A row of leucines on a helix offers a binder greasy surface to bury, but few polar groups to fix its orientation. At this site on a DNA-binding NarL/FixJ family response regulator from Armatimonas, such leucines lay among polar and charged residues, next to a loop. The problem for a nanobody was to cover the hydrocarbon while accommodating those neighbours.

Target sequence, possibly one domain of the protein: MSTQPNRITTSCPLTPALKNLLETAVLLRTTNNKILADYLCVSEETVKSGFRRIGQQIQTHSRSETLLHALLQGWVVPPFEFRS

Starting nanobody: EVQLVESGGGVVQPGGSLRLSCAASGFTFRLAAMYWYRQAAGIERELIASITRDGTIHYVDSVKGRFTISRDNSENTMYLQMNSLRAEDTGLYYCAAVEEIGAVVNFYWGQGTLVTVSS

Structure prediction before any mutation:
Amino acid sequence: MSTQPNRITTSCPLTPALKNLLETAVLLRTTNNKILADYLCVSEETVKSGFRRIGQQIQTHSRSETLLHALLQGWVVPPFEFRS
Amino acid sequence: EVQLVESGGGVVQPGGSLRLSCAASGFTFRLAAMYWYRQAAGIERELIASITRDGTIHYVDSVKGRFTISRDNSENTMYLQMNSLRAEDTGLYYCAAVEEIGAVVNFYWGQGTLVTVSS
Repeated sequence: MSTQPNRITTSCPLTPALKNLLETAVLLRTTNNKILADYLCVSEETVKSGFRRIGQQIQTHSRSETLLHALLQGWVVPPFEFRS
Repeated sequence: EVQLVESGGGVVQPGGSLRLSCAASGFTFRLAAMYWYRQAAGIERELIASITRDGTIHYVDSVKGRFTISRDNSENTMYLQMNSLRAEDTGLYYCAAVEEIGAVVNFYWGQGTLVTVSS
């Protein structure tokens, strides 16, 4: 684990499967059930259930908030720079 | 070029007030949900306030009644009015955004502005 100035990187509390769901959503820049399900080769219900479980576990109120939180905690790494 | 630039941080005494601003450019501000996070030393990042593009607001319990989030879509700016500040409010305050355009979500965040509450 790398040390970052002025920040604490926490251990990701999610299972590998749930972490992979978030990594995929960030990679594809979407929370759409069908797009994610097609990419991950799972059912849309699996995607829906995954986001529900994550939101309950980390106390977020939308899929977009969930992704933002995971990015800011350092649990997932964005594929592109968000600034300029 | 996308930018989120926080300002208004500083050093204040307990019981004091600060007003933070988050000036946004390079994305469609009115289509974004906006968020304030803070991070104190040795503590994980904490979402403290959010405001949806429809204006629905949420606060964590530790700041309710003391902090007020608002947005001005005509100025592409979000604000955080912080009153009755306490030592535990010390930390780096970030604004963050999630822009939704169709099925695509975009994420942005700033570098933060430091708030220090000390006597």

None of these nanobodies was made or assayed, so every structure and outcome is a prediction. Residues are numbered sequentially along each chain, not by an antibody scheme.

In the starting model, the binder's Y35, A96, V98 and F107 gathered around target L68, while its framework residues Y37, R45 and W109 covered target L72. The binder's CDR3 loop also ran alongside target R29 and T30. This nanobody was the first working design, meaning the best so far, on which each round was built.

Round 1 made the change Y35→H in CDR1, where the tyrosine had rested against target E65 and L68. Predicted affinity decreased sharply, and no reliable binding arrangement emerged. Histidine is smaller and more polar, so it may have covered the leucine less well.

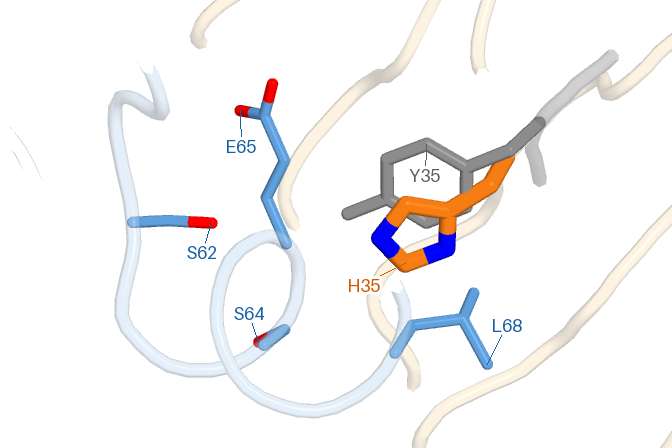
Y35→H near target S62, S64, E65 and L68, with the old side chain gray, the new one orange and target residues blue. In every panel, a dashed line is a polar contact in that particular model; a bond that most other predictions lack is treated as absent in the text.

Round 2 tried E100→N in CDR3, replacing a glutamate that hydrogen-bonded to target S64. The change was predicted to be harmless but, like any tie, was not carried forward. Asparagine only grazed S64, which suggests that neither the original bond nor the charge contributed much.

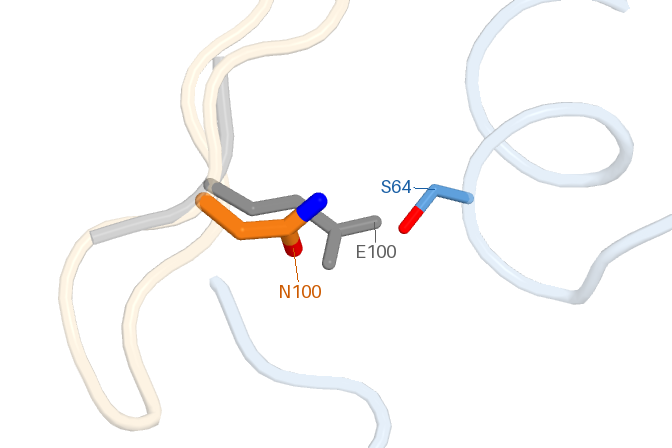
E100→N beside target S64.

In round 3, A96→G removed a CDR3 methyl group that touched target L68. The modelled interaction got weaker. Glycine made no lasting contact with the target, and the nanobody sat differently. Lost packing or a more flexible backbone could have been responsible.

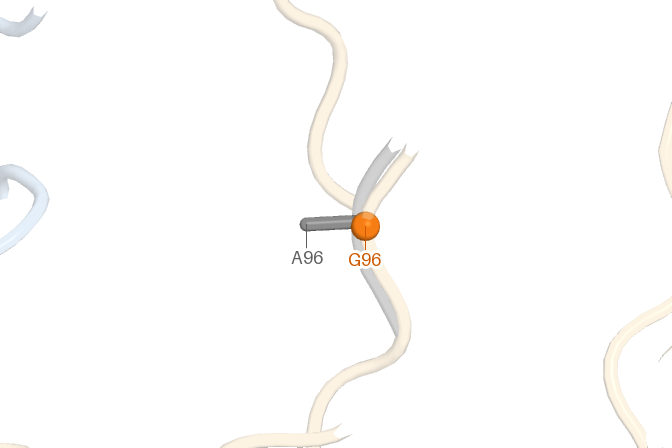
A96→G, with the old binder overlaid on the new pose and no target residue near enough to draw.

Round 4 introduced V98→L in CDR3, where valine lay against target S64 and L68. Predicted affinity decreased, and the binder could not be placed with confidence. Leucine is longer and branches farther from the backbone, so its shape may have suited this space poorly despite similar chemistry.

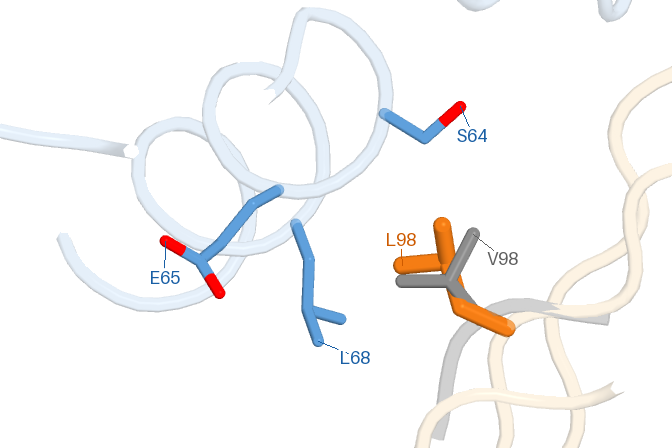
V98→L near target S64, E65 and L68.

Round 5 combined A96→Y and V105→F in CDR3. The alanine had touched target L68, while the valine had leaned on target R29 and shared a backbone-to-backbone hydrogen bond with it. The pair was predicted to be very harmful. No dependable complex was found; crowding by the new rings is plausible, but neither could be blamed individually.

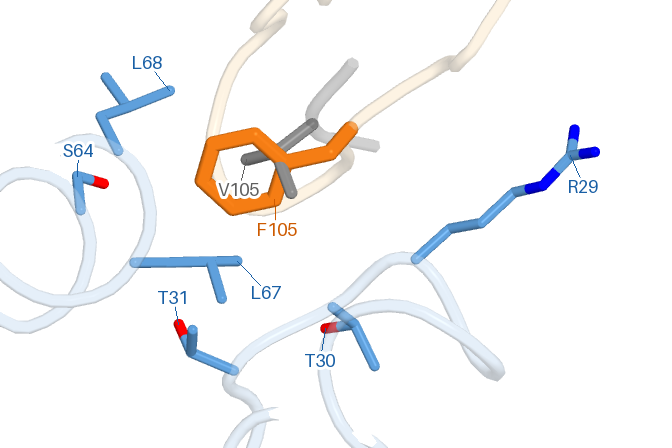
V105→F amid target R29, T30, T31, S64, L67 and L68.

Round 6 changed that same neighbour of target R29 on its own, with V105→W. The modelled interaction got much weaker, leaving the binder's placement uncertain. Tryptophan's rigid double ring was probably too bulky to fit between the target's loop and helix.

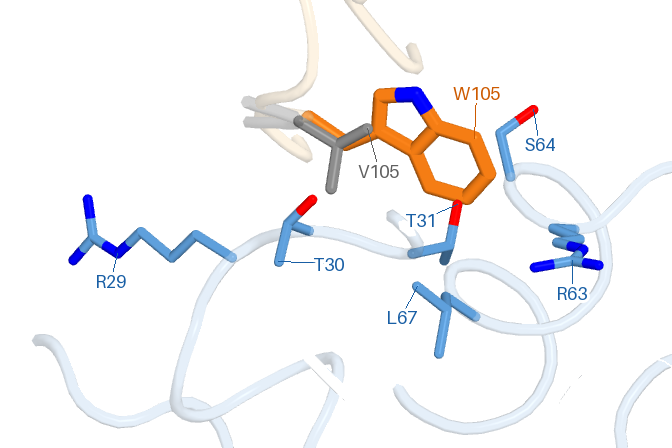
V105→W amid target R29, T30, T31, R63, S64 and L67.

Round 7 paired Y35→N with V105→T, altering the residue on target E65 and L68 and the one on target R29. Predicted affinity decreased greatly, with no trustworthy structure to inspect. Threonine is close to valine in shape, so round 1 makes the missing tyrosine the likelier cause, although the changes were not separated.

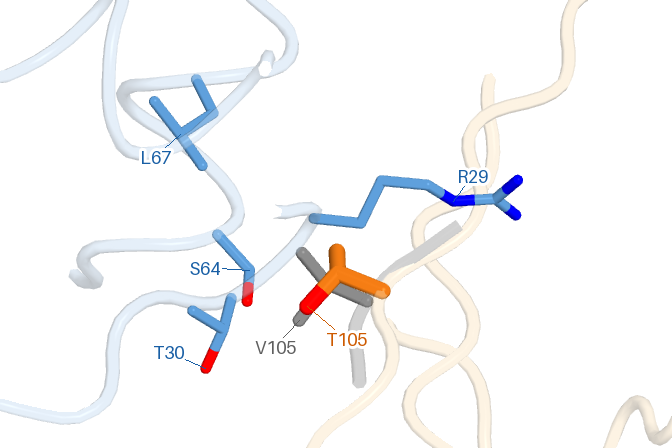
V105→T near target R29, T30, S64 and L67.

Round 8 moved to CDR2 with H58→T, at a histidine that touched target H61. Predicted affinity held steady. Threonine touched H61 too, so this contact apparently did not require a ring.

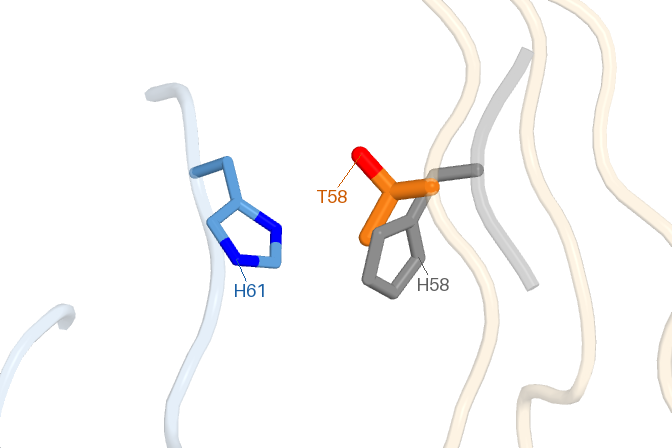
H58→T beside target H61.

Round 9 brought together V105→I, next to target R29, and F107→M, at a CDR3 ring that spanned target L67, L68, L71 and F82. The pair was predicted to be harmless. Isoleucine kept the backbone bond to R29 but packed against target T30 and T31, while methionine reached the leucines and lost F82. A flexible nonpolar chain seemed able to do much of the ring's work, at least in this pairing.

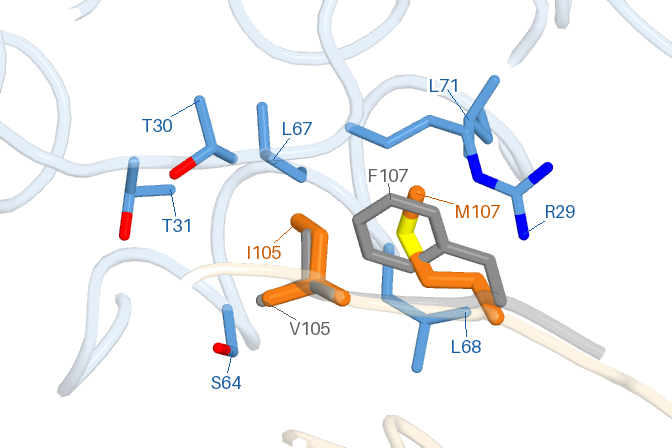
F107→M and V105→I with target R29, T30, T31, S64, L67, L68 and L71.

In round 10, V105→Q put an amide in place of the valine lying on target R29. The modelled interaction was about as strong as before. Glutamine preserved the backbone bond and traded packing on R29 for a hydrogen bond to target S64. Polar groups must shed water to form such bonds, which may explain the even exchange.

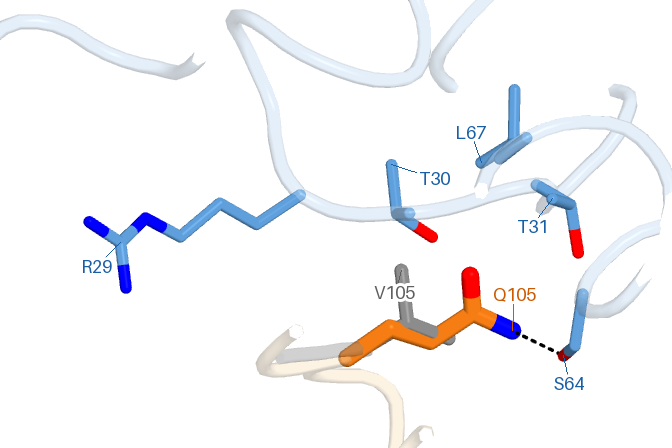
V105→Q among target R29, T30, T31, S64 and L67.

Round 11 tested F107→R at the ring covering target L67, L68, L71 and F82. This was predicted to be highly harmful, and the model offered no convincing fit. Unlike methionine, arginine ends in a charge, which would likely be costly to bury among leucines.

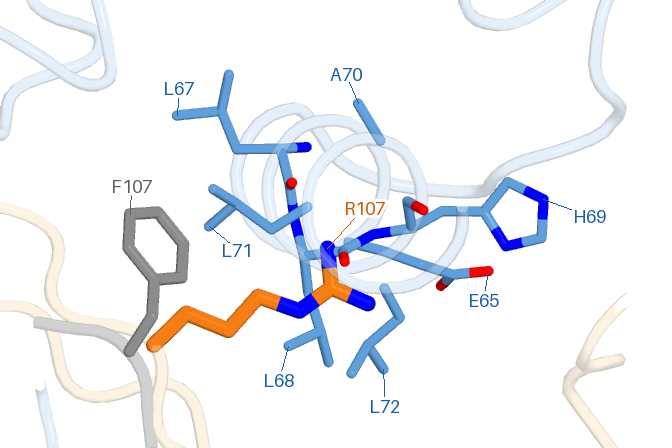
F107→R overlaid on the earlier design's pose, with target E65, L67, L68, H69, A70, L71 and L72.

Round 12 made V105→E, again replacing the valine against target R29. Predicted affinity was essentially unchanged. Glutamate retained the backbone bond, hydrogen-bonded to target T31 and S64, and packed against S64. The cost of stripping water from a carboxylate may have cancelled the value of these new contacts.

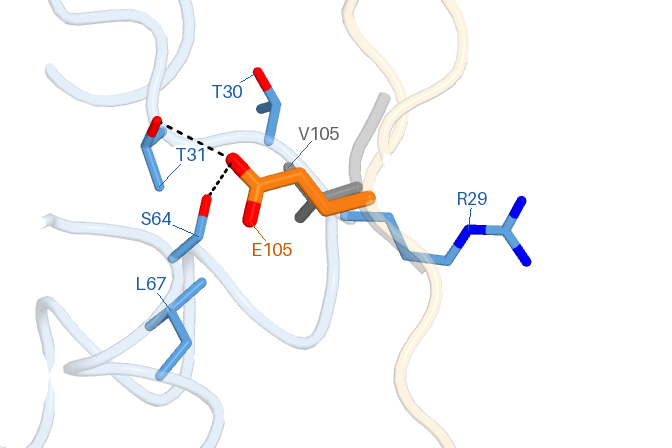
V105→E among target R29, T30, T31, S64 and L67.

Round 13 tried V105→L at the same contact with target R29. The modelled interaction got stronger, and this variant became the working design. Leucine kept both the backbone bond and the packing on R29, while hydrogen bonds from binder E100 to target S64 and from the binder's A103 backbone to target T30 disappeared. A somewhat longer nonpolar chain may have filled the space better, though the contacts alone do not explain the gain.

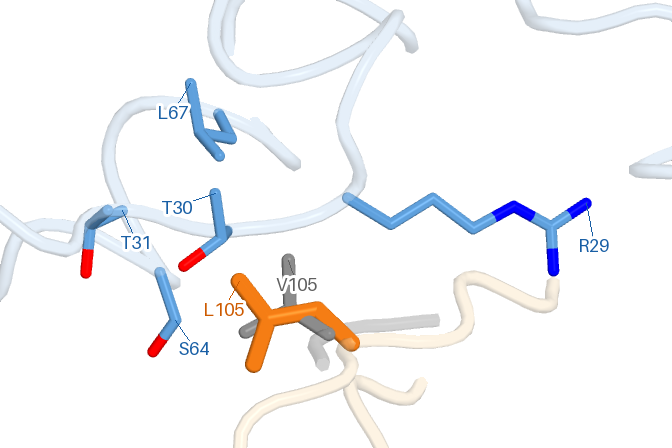
V105→L among target R29, T30, T31, S64 and L67.

With L105 in place, round 14 added Y35→R and N106→H. The tyrosine had covered target E65 and L68, and the CDR3 asparagine had hydrogen-bonded to target R29. Predicted affinity decreased steeply, and the binding geometry became uncertain. Any attraction between arginine and E65 was apparently insufficient, but either change could have done the damage.

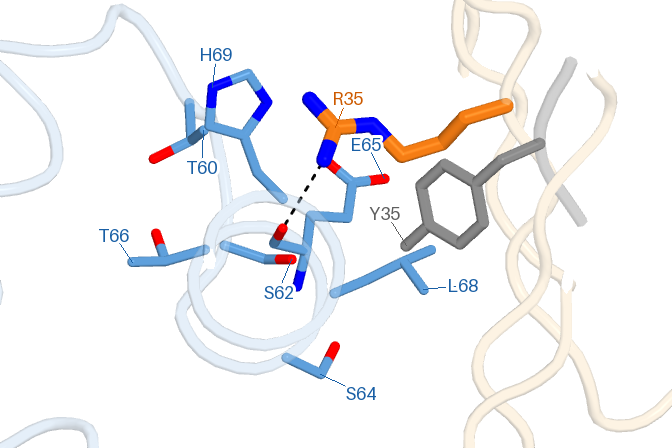
Y35→R with target T60, S62, S64, E65, T66, L68 and H69.

Round 15 combined V98→I, at the valine on target S64 and L68, with F107→Y, at the ring on target L67, L68, L71 and F82. The modelled interaction got far weaker. Isoleucine kept the valine's partners, and tyrosine held the leucines but lost F82. A hydroxyl in nonpolar surroundings could have been costly, although this round alone could not apportion the loss.

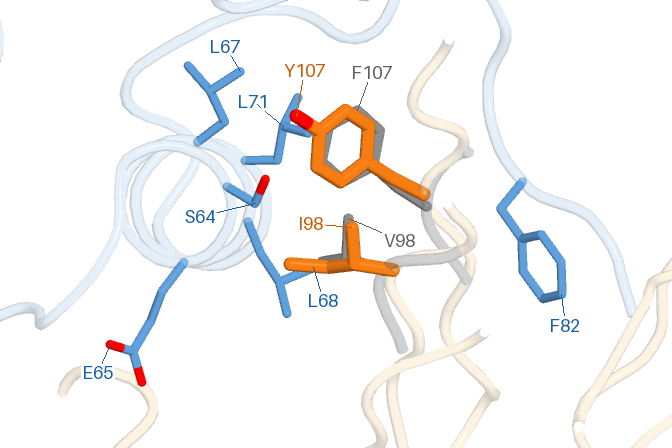
F107→Y and V98→I with target S64, E65, L67, L68, L71 and F82.

Round 16 made A33→D in CDR1 and T52→S in CDR2, where neither original residue consistently touched the target. Predicted affinity increased, and both changes joined L105 in the working design. The new residues made no stable target contact either, so direct contacts do not account for the result. An effect on loop shape or electrostatics is possible, and neither change can be credited alone.

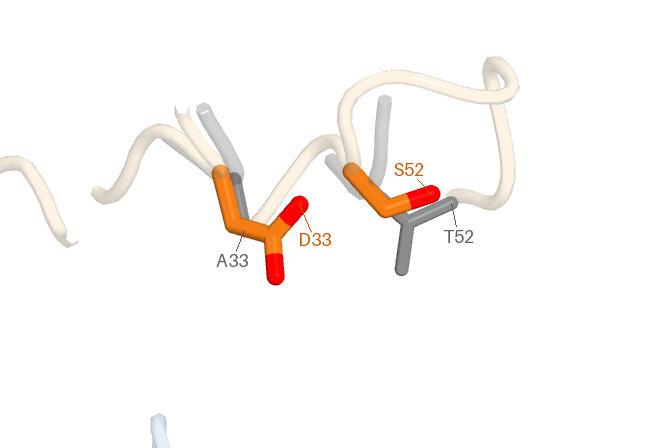
A33→D and T52→S, with no target residue near enough to draw.

Round 17 applied V98→I by itself to the valine touching target S64 and L68. It was predicted to be harmless and was not retained. Isoleucine kept those partners and added target E65, which binder L47 no longer touched. Binder L105 gained target S64, and binder W109 exchanged target F82 for L71. This tolerance points to F107→Y as the main liability in round 15, although the working design had since changed.

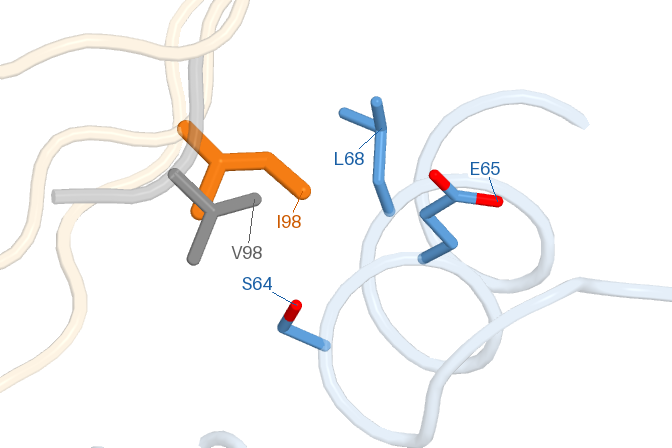
V98→I near target S64, E65 and L68.

Round 18 paired V98→L with Y108→F in CDR3. The valine had sat on target S64 and L68, whereas the tyrosine had only brushed target R83. Together they were predicted to be very harmful, and no well-defined complex resulted. Leucine had already been unfavorable in round 4, making it a likely contributor, but the lost hydroxyl may also have mattered.

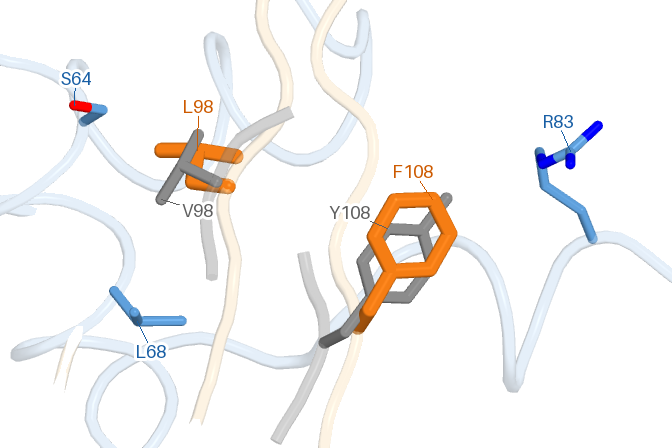
V98→L and Y108→F with target S64, L68 and R83.

Round 19 introduced Y35→K and A96→L. Both old residues had touched target L68, and the tyrosine also met target E65. Predicted affinity stayed about level, so the working design stood. Both new side chains packed against L68, but the nanobody shifted. Its Y37 lost a hydrogen bond to target H69, and its R45 lost those to the target's L72 backbone and Q73. In exchange, binder G42 formed a backbone-to-backbone bond with target I8, and binder I43 and E44 settled against target I8 and R7, respectively. These gains may have offset the losses, so the tie does not show that either change would be harmless alone.

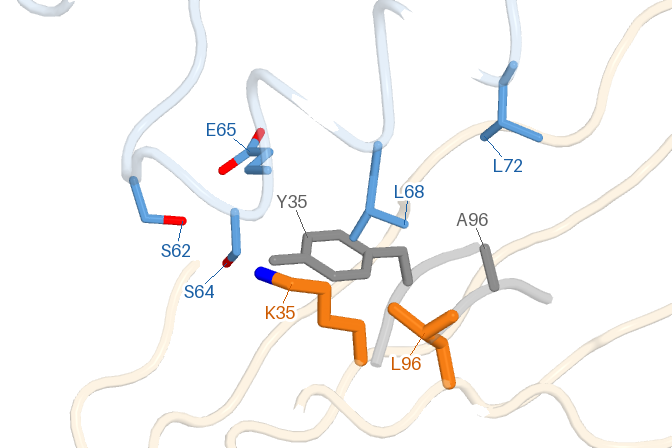
Y35→K and A96→L with target S62, S64, E65, L68 and L72.

The best design overall was the one from round 16, carrying A33→D, T52→S and V105→L. Its predicted affinity was much higher than the starting nanobody's, and its interface was modelled with confidence.

Final nanobody: EVQLVESGGGVVQPGGSLRLSCAASGFTFRLADMYWYRQAAGIERELIASISRDGTIHYVDSVKGRFTISRDNSENTMYLQMNSLRAEDTGLYYCAAVEEIGAVLNFYWGQGTLVTVSS

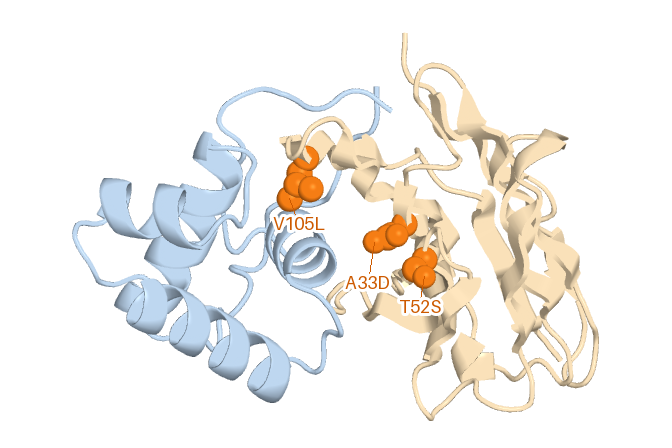
The whole final complex, with the target pale blue, the binder pale orange and the changed side chains D33, S52 and L105 as orange spheres.

For this target, the predictions favor nonpolar cover over the helix leucines. Around target L68, that means binder tyrosine at 35, alanine at 96, valine or isoleucine at 98, and phenylalanine at 107, where methionine was tolerated in one pairing. Around target L72, the binder's Y37, R45, Y94 and W109 supplied packing, with Y37 and R45 adding hydrogen bonds, though none of these was varied.

At the target's R29 loop, the predictions favor leucine at binder position 105, with its backbone bond intact and N106 bonding alongside. Glutamine or glutamate at 105 added hydrogen bonds without predicted benefit, and binder positions 58 and 100 each accepted a smaller polar residue. D33 and S52 are favored as a pair, for reasons that remain unclear.

The models argue against tryptophan at binder position 105, glycine at 96, leucine at 98, and arginine or probably tyrosine at 107. They also counsel keeping Y35, whose replacement was tolerated only alongside A96→L, in a shifted complex.